The target was a bacterial putative pterin-4-alpha-carbinolamine dehydratase.

Target sequence: MELSEKKCISCEGAGSALADEEVEAMLMQIPGWEVSGIRIERTFRLSNFVEAMKLANQIAEIAEQENHHPDLHISWGKVRVELSTHSVGGLSENDFIVAAKINKIWDREEHEQAI

Starting nanobody, numbered sequentially along the chain: EVQLQESGGGLVQAGGSLRLSCAASGSDISGDNMGWYRQAPGKQREVVAVILSSLSAFYVDSVKGRFTISRDNAKNTVYLQMNSLKPEDTAVYYCNVRLKARGGTHEWGKGTLVTVSS

Predicted structure:
């Protein structure tokens, strides 16, 4: 089953943070994302601020549906998305599910990333 | 620059086997994680199997027990052994490497077509 087709589970059900090898394998499923500390992040580049806000709103819809919310850093032509799971002090499958759904929206609307 | 060249695709009958190869050139990738992906007609590209630099392997459920990913670092090559092939395995198969030295950027091969007939 594709990550983008999965549903997030509650944080109580996640148990403990993913092990390093599990994270490495999961990163292969979400191109463009990097580990930064106990988080994963990706920066999306767009043509202007309105397009950045449009992407941010689409991400918000995913986050509400999954009840798992990233930190968003929005500026002109750029959205940086950070995901982690507070209850495990690191990364859970939920972080990767949301990241994959974000990638699916991005890939559907654009193939070319800003430089 | 790293370039990936897939080979081994073709037409095979259901129940048959194929072995895909992906040779990397331009840099030693033995320290990097690699994967096989596929894209069926009208669908988005999906991961099939991943092999870490540690040699740990991970598979999507639909191919577990049928496909085996492996690597030969001396040849800078990753393989996908595909057994018990099914018509739903028909896709273009892509090799991928995640380059640690380049900030975790991915490099993709051009793909090799696998067609499984009933």
């Amino acid at each position: 089953m594709e990550l983008s087709e999965k549903k997030c589970i509650s944080c109580e059900g996640a148990g403990s943070a993913l092990a390093d090898e599990e994270v490495e394998a999961m990163l292969m499923q979400i191109p463009g994302w990097e580990v930064s500390g106990i988080r994963i992040e990706r920066t999306f580049r767009l043509s202007n601020f309105v397009e950045a806000m449009k992407l941010a709103n689409q991400i918000a819809e995913i986050a509400e549906q999954e009840n798992h919310h990233p930190d968003l850093h929005i500026s002109w032509g750029k959205v940086r998305v950070e995901l982690s799971t507070h209850s495990v002090g690191g990364l859970s499958e939920n972080d990767f599910i949301v990241a994959a759904k974000i990638n699916k929206i991005w890939d559907r609307e654009e193939h070319e990333q800003a430089i | 620059e790293v370039q990936l060249q897939e080979s081994g695709g073709g037409l095979v009958q259901a129940g048959g086997s194929l072995r895909l190869s992906c040779a990397a050139s331009g840099s030693d990738i033995s320290g990097d994680n690699m994967g096989w992906y596929r894209q069926a007609p009208g669908k988005q590209r999906e991961v099939v199997a991943v092999i870490l630099s540690s040699l740990s392997a991970f598979y999507v459920d639909s191919v577990k027990g049928r496909f085996t990913i492996s690597r030969d670092n001396a040849k800078n090559t990753v393989y996908l052994q595909m057994n018990s092939l099914k018509p739903e395995d028909t896709a273009v198969y892509y090799c991928n490497v995640r380059l640690k030295a380049r900030g975790g950027t991915h490099e993709w091969g051009k793909g090799t077509l696998v067609t499984v007939s009933s």

Every structure and binding outcome described here was predicted by computation, and none was measured.

## Mutant 1: Asn96Trp

The starting nanobody served as the template. Its Asn96, in CDR3, only grazed the target's Met28. With tryptophan there, predicted affinity fell, and the mutation was dropped. The mutant could not be placed reliably on the target, perhaps because the large indole ring needed more room than the site offered.

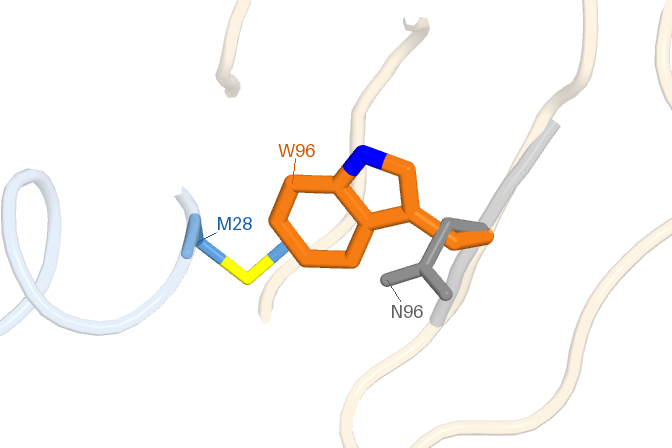
Asn96Trp overlaid on the template's pose near target Met28, with the old side chain gray, the new one orange and the target blue. The close-ups each come from a single predicted structure, whose polar contacts are dashed; only those that persist from model to model count as bonds in the text.

## Mutant 2: Ser56Asp

In CDR2, Ser56 formed a hydrogen bond with the target's Glu21. Changing it to aspartate lowered predicted affinity, so serine stayed. No dependable binding pose emerged. Aspartate normally cannot donate a hydrogen bond as serine does, and its negative charge would probably have repelled the glutamate.

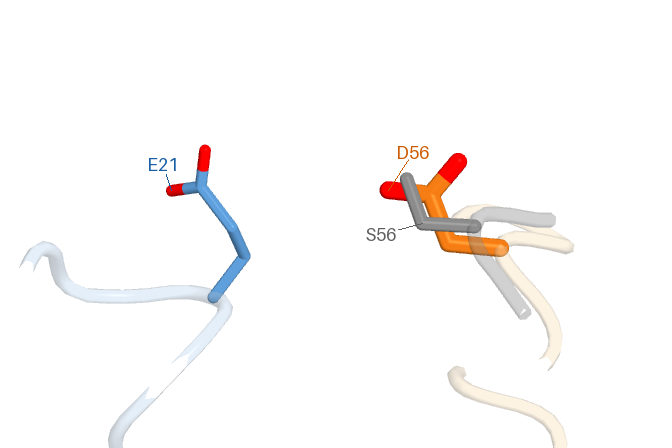
Ser56Asp beside target Glu21.

## Mutant 3: Leu52Arg

Leu52, also in CDR2, lay against the target's Glu21 and Glu24. Predicted affinity fell sharply with arginine, and the template was unchanged. The mutant's position on the target was uncertain. Although a positive charge might seem suited to two glutamates, leucine had been packing against them, and a longer, strongly hydrated side chain may have fitted that space poorly.

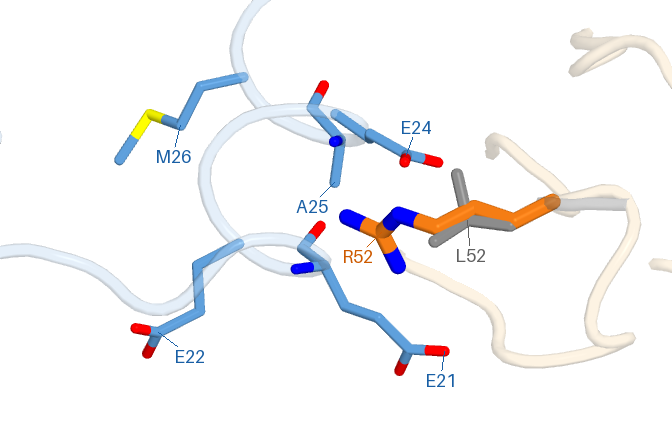
Leu52Arg overlaid on the template's pose, with target Glu21, Glu24 and Ala25 among the residues drawn.

## Mutant 4: His106Phe

His106 in CDR3 rested on the target's Met28 and Pro31. Phenylalanine brought a large rise in predicted affinity, and this mutant became the template. The new ring touched the same two residues, so the benefit probably came from the character of the contact. Methionine and proline offer nonpolar surfaces, and a phenyl ring can cover them without the cost of stripping water from histidine's nitrogens.

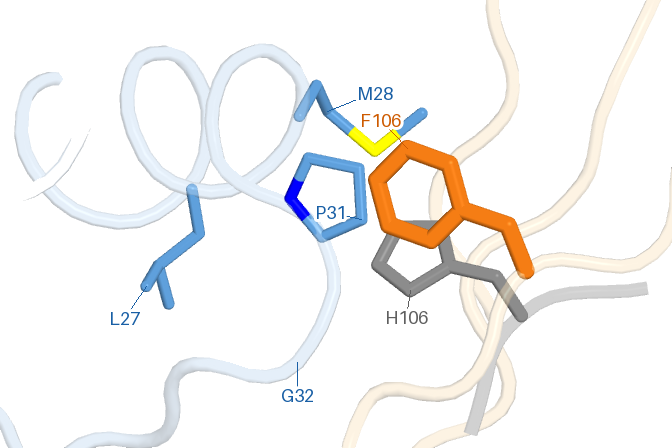
His106Phe with target Leu27, Met28, Pro31 and Gly32.

## Mutant 5: Asn96Val

The binder's Asn96, at the fringe of the target's Met28, was replaced by valine. Predicted affinity rose, and the mutation joined His106Phe in the template. Valine itself still made only glancing contact with Met28, but the binder's framework residue Trp108 now packed against target Pro31. The effect may have been indirect: a compact side chain that favors strand structure could have settled the base of CDR3 where bulky tryptophan could not.

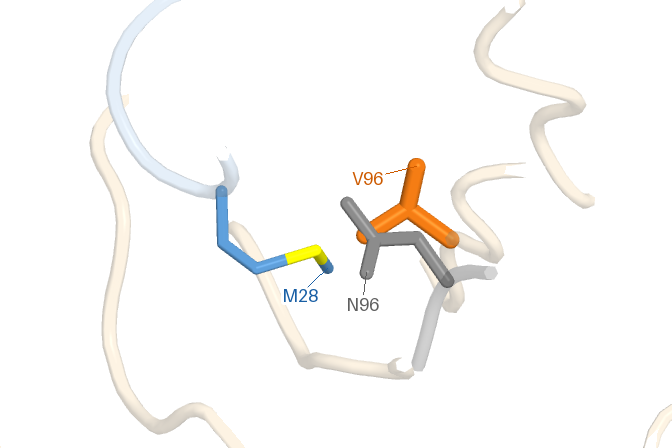
Asn96Val near target Met28.

## Mutant 6: Arg98Lys

Arg98 in CDR3 lay along the target's Leu27 and Met28 and hydrogen-bonded to the backbone of target Trp33. Lysine left predicted affinity essentially unchanged and was not adopted. It kept the Met28 contact, gave up the other two and formed a salt bridge with target Glu34. Both side chains carry a positive charge on a flexible stalk, and their different contacts apparently had similar value.

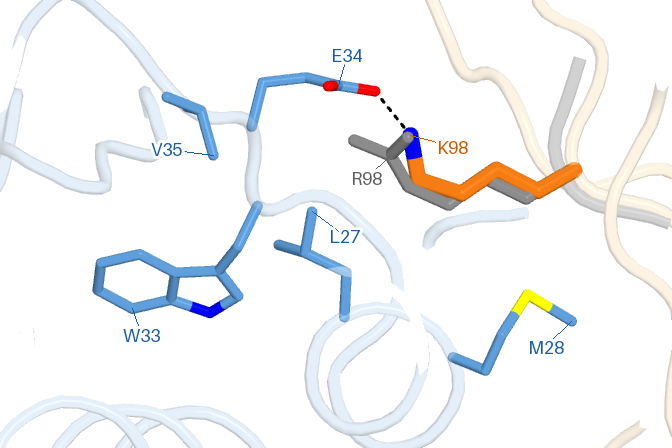
Arg98Lys with target Leu27, Met28, Trp33, Glu34 and Val35.

## Mutant 7: Ser54Gly

Ser54 in CDR2 had a hydrogen bond to the target's Glu21. Predicted affinity held steady when it became glycine, and the template kept serine. Glycine made no lasting contact with the target, which suggested that the bond had been worth little. An exposed hydrogen bond often contributes only modestly, because water can serve either partner instead.

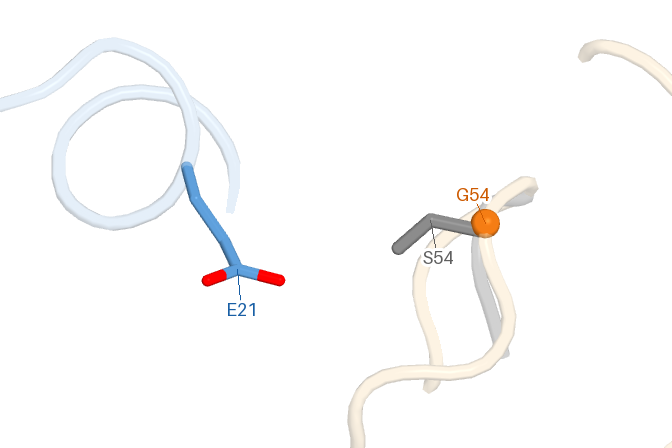
Ser54Gly beside target Glu21.

## Mutant 8: Val50Tyr

Val50 in CDR2 touched only Met28 of the target. With tyrosine in its place, predicted affinity rose, and the mutation was carried into the template. Tyr50 spread across target Ala25, Met28 and Gln29, with hydrogen bonds to Gln29 and to the backbone of Ala25. Elsewhere, binder Tyr37 gained contact with target Pro31, while binder Val47 and Leu52 drew away from target Gln29 and Glu24, respectively. The broader coverage of the target's helix probably outweighed those losses.

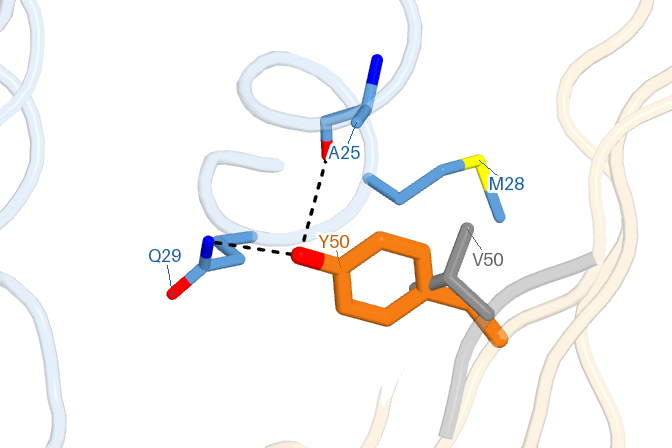
Val50Tyr with target Ala25, Met28 and Gln29.

## Mutant 9: Arg98Tyr

In the updated template, the binder's Arg98 packed against target Leu27 and Met28, without its earlier backbone hydrogen bond. Tyrosine reduced predicted affinity and was set aside. Its ring touched both of the same residues, so the contacts did not explain the decline. Loss of a positive charge near target Glu34 was one possible cause.

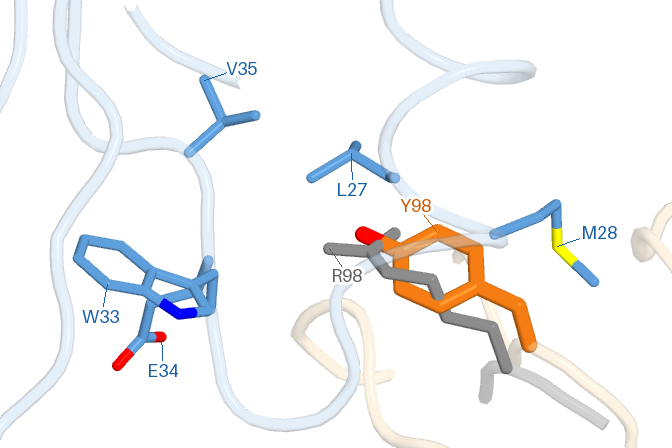
Arg98Tyr with target Leu27, Met28, Trp33, Glu34 and Val35.

## Mutant 10: Asn33Asp

Asn33 in the binder's CDR1 hydrogen-bonded to target Glu24 and leaned on Met28. Aspartate made no appreciable difference to predicted affinity, and asparagine was retained. Asp33 still touched Met28, but the hydrogen bond gave way to a close approach of two negative charges. Binder Leu52 regained its contact with Glu24, which may have offset the repulsion. The similar size of the two side chains probably also helped.

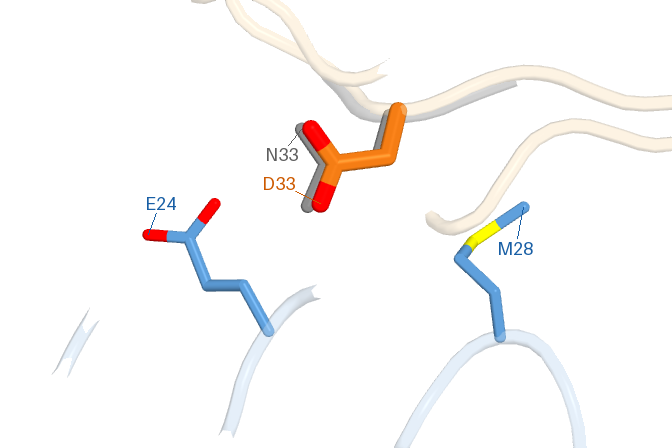
Asn33Asp with target Glu24 and Met28.

## Mutant 11: Tyr50Phe

The binder's Tyr50 covered target Ala25, Met28 and Gln29 and hydrogen-bonded to Ala25 and Gln29. Phenylalanine gave about the same predicted affinity, so the template kept tyrosine. Phe50 preserved the packing without the hydrogen bonds, and binder Arg98 recovered its bond to the backbone of target Trp33. Since the two side chains differ only by a hydroxyl group, the ring appeared to supply most of the benefit.

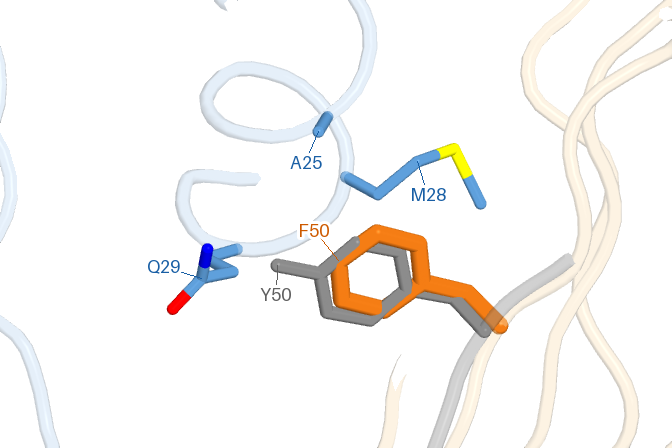
Tyr50Phe with target Ala25, Met28 and Gln29.

## Mutant 12: Tyr50Leu

Leucine was next substituted for binder Tyr50, the ring lying over target Ala25, Met28 and Gln29. Predicted affinity fell steeply, and the mutation was discarded. Leu50 reached Ala25 and Met28 but not Gln29, and it formed no hydrogen bonds.

The binder's framework also lost contacts: Tyr37 left target Pro31, and Gln44 and Asp61 lost their hydrogen bonds to the backbones of target Lys104 and Met1. Binder Leu52 gained packing on target Glu24, and Arg98 bonded to the target's Trp33 backbone. A shorter, branched side chain seemed unable to support the interface as a flat ring had.

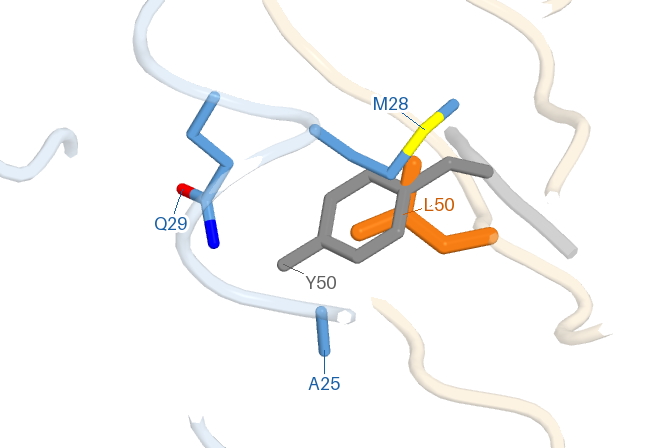
Tyr50Leu with target Ala25, Met28 and Gln29.

## Mutant 13: Asn33Arg

Binder Asn33, which bonded to target Glu24 and touched Met28, was changed to arginine. The result was a large fall in predicted affinity, and the template stood. No convincing pose was found. Arginine could in principle have paired with Glu24, yet it fared much worse than the similarly tested aspartate, whose charge opposed such pairing. Size therefore seemed to matter more than charge here.

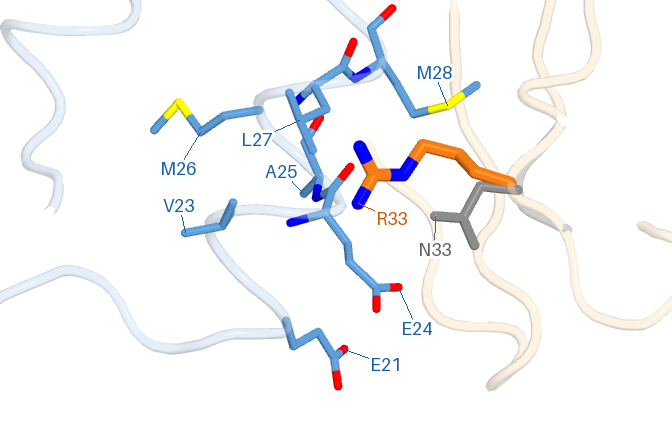
Asn33Arg overlaid on the template's pose, with target Glu21 and Val23 through Met28.

## Mutant 14: Arg98Phe

Phenylalanine took the place of binder Arg98, which packed on target Leu27 and Met28. Predicted affinity fell, and arginine remained in the template. Like tyrosine, phenylalanine maintained both contacts. The agreement between the two rings suggested that nonpolar packing could not replace what a flexible, positively charged side chain provided.

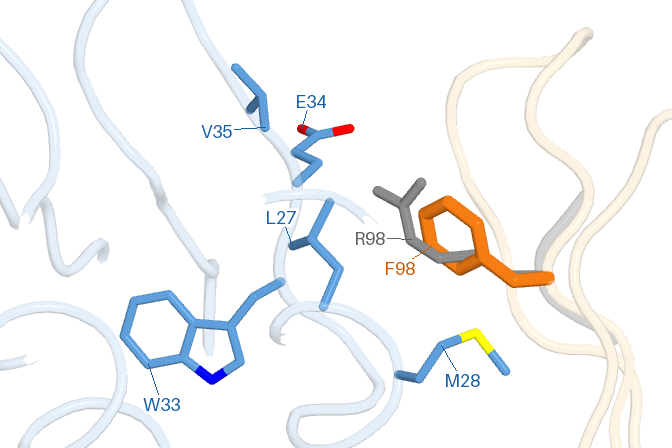
Arg98Phe with target Leu27, Met28, Trp33, Glu34 and Val35.

## Mutant 15: Arg98Glu

This mutation reversed the charge of binder Arg98, the neighbor of target Leu27 and Met28. Predicted affinity dropped markedly, and glutamate was not kept. The complex could not be modelled with confidence. Lysine at this position had reached target Glu34, so a glutamate would probably have met repulsion from the same residue.

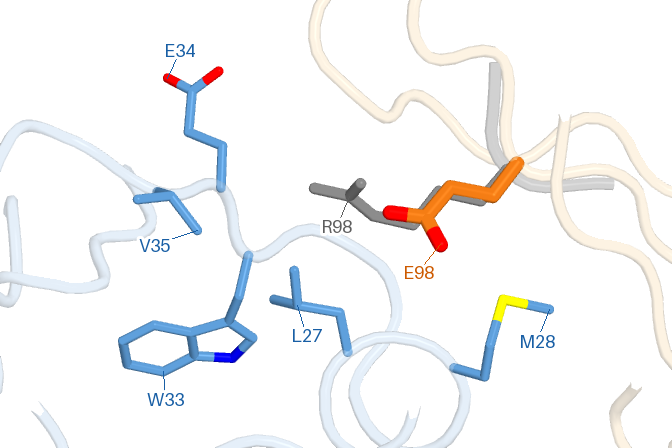
Arg98Glu overlaid on the template's pose, with target Leu27, Met28, Trp33, Glu34 and Val35.

## Mutant 16: Arg98Ile

Isoleucine was tried in place of binder Arg98, which lay against target Leu27 and Met28. Again predicted affinity fell a long way, leaving the template as it was. Ile98 touched only Met28, although binder Phe106 picked up a contact with target Ile30. Isoleucine lacked both the charge and the reach of arginine, which may explain why it did worse than the aromatic side chains.

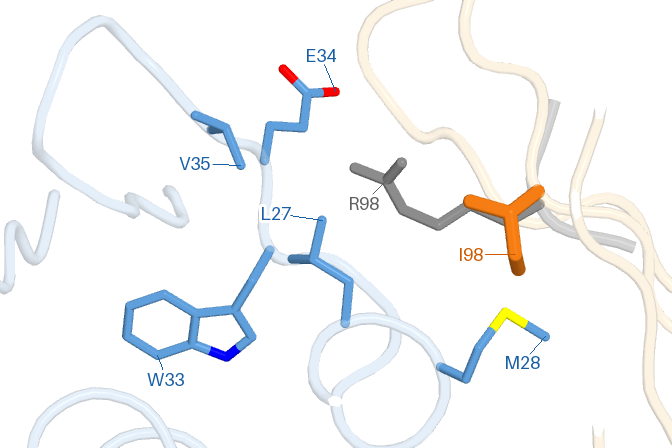
Arg98Ile with target Leu27, Met28, Trp33, Glu34 and Val35.

## Mutant 17: Tyr50Met

Binder Tyr50, with its packing and hydrogen bonds across target Ala25, Met28 and Gln29, was exchanged for methionine. Predicted affinity fell, though less than with leucine, and tyrosine stayed. Met50 touched Met28 and Gln29 but missed Ala25 and made no hydrogen bonds. Binder Leu52 traded target Ala25 for Glu24, and binder Arg98 bonded to the target's Trp33 backbone. Of the side chains tried here, only the aromatic ones spanned Ala25, Met28 and Gln29 together, which probably accounted for their advantage.

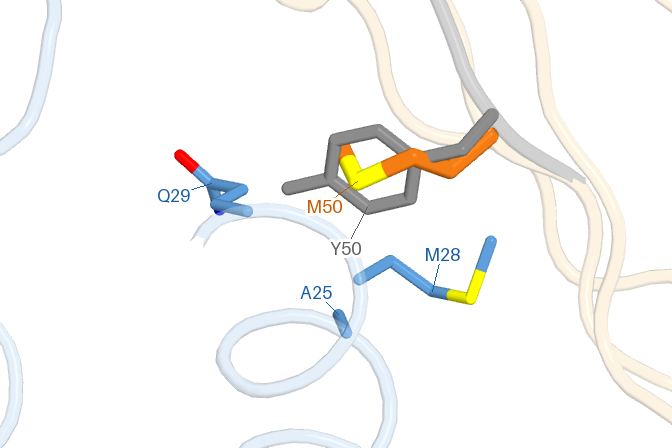
Tyr50Met with target Ala25, Met28 and Gln29.

## The resulting design

The best design was mutant 8, which carried Val50Tyr + Asn96Val + His106Phe. Its predicted affinity was far above that of the starting nanobody, and its interface was modelled with confidence.

Final sequence: EVQLQESGGGLVQAGGSLRLSCAASGSDISGDNMGWYRQAPGKQREVVAYILSSLSAFYVDSVKGRFTISRDNAKNTVYLQMNSLKPEDTAVYYCVVRLKARGGTFEWGKGTLVTVSS

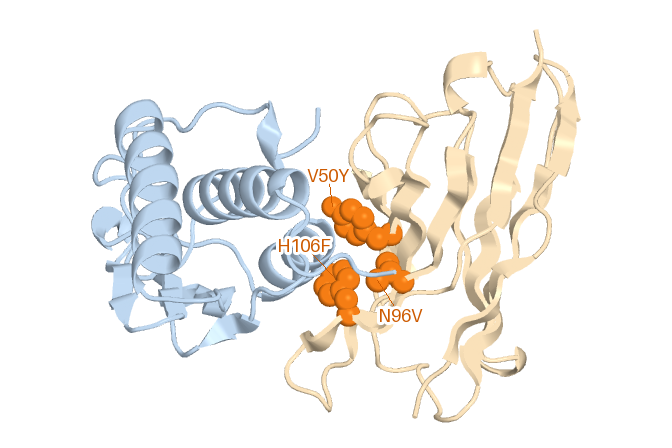
The final complex, with the target pale blue, the binder pale orange and the side chains that differ from the start as orange spheres.

## What the target wants from a binder

The modelled interface centered on the target's Met28, which was surrounded by binder Asn33, Tyr50, Arg98 and Phe106, with Tyr37 bonded to its backbone. The predictions favored aromatic rings on either side: phenylalanine at binder position 106, over target Met28 and Pro31, and tyrosine or phenylalanine at position 50, over target Ala25, Met28 and Gln29. Valine, leucine and methionine were all poorer at position 50. At position 96, compact valine was preferred to asparagine, and tryptophan was disfavored.

Binder position 98 called for a long, positively charged side chain, either arginine or lysine. Aromatic residues there lowered predicted affinity, and isoleucine or glutamate lowered it much more.

Near the target's Glu21 and Glu24, the predictions favored keeping leucine at binder position 52, serine at 56 and a small polar side chain at 33, while Ser54 was dispensable. They argued against aspartate at 56, and strongly against arginine at 33 or 52, where an opposite charge apparently could not make up for a poor fit.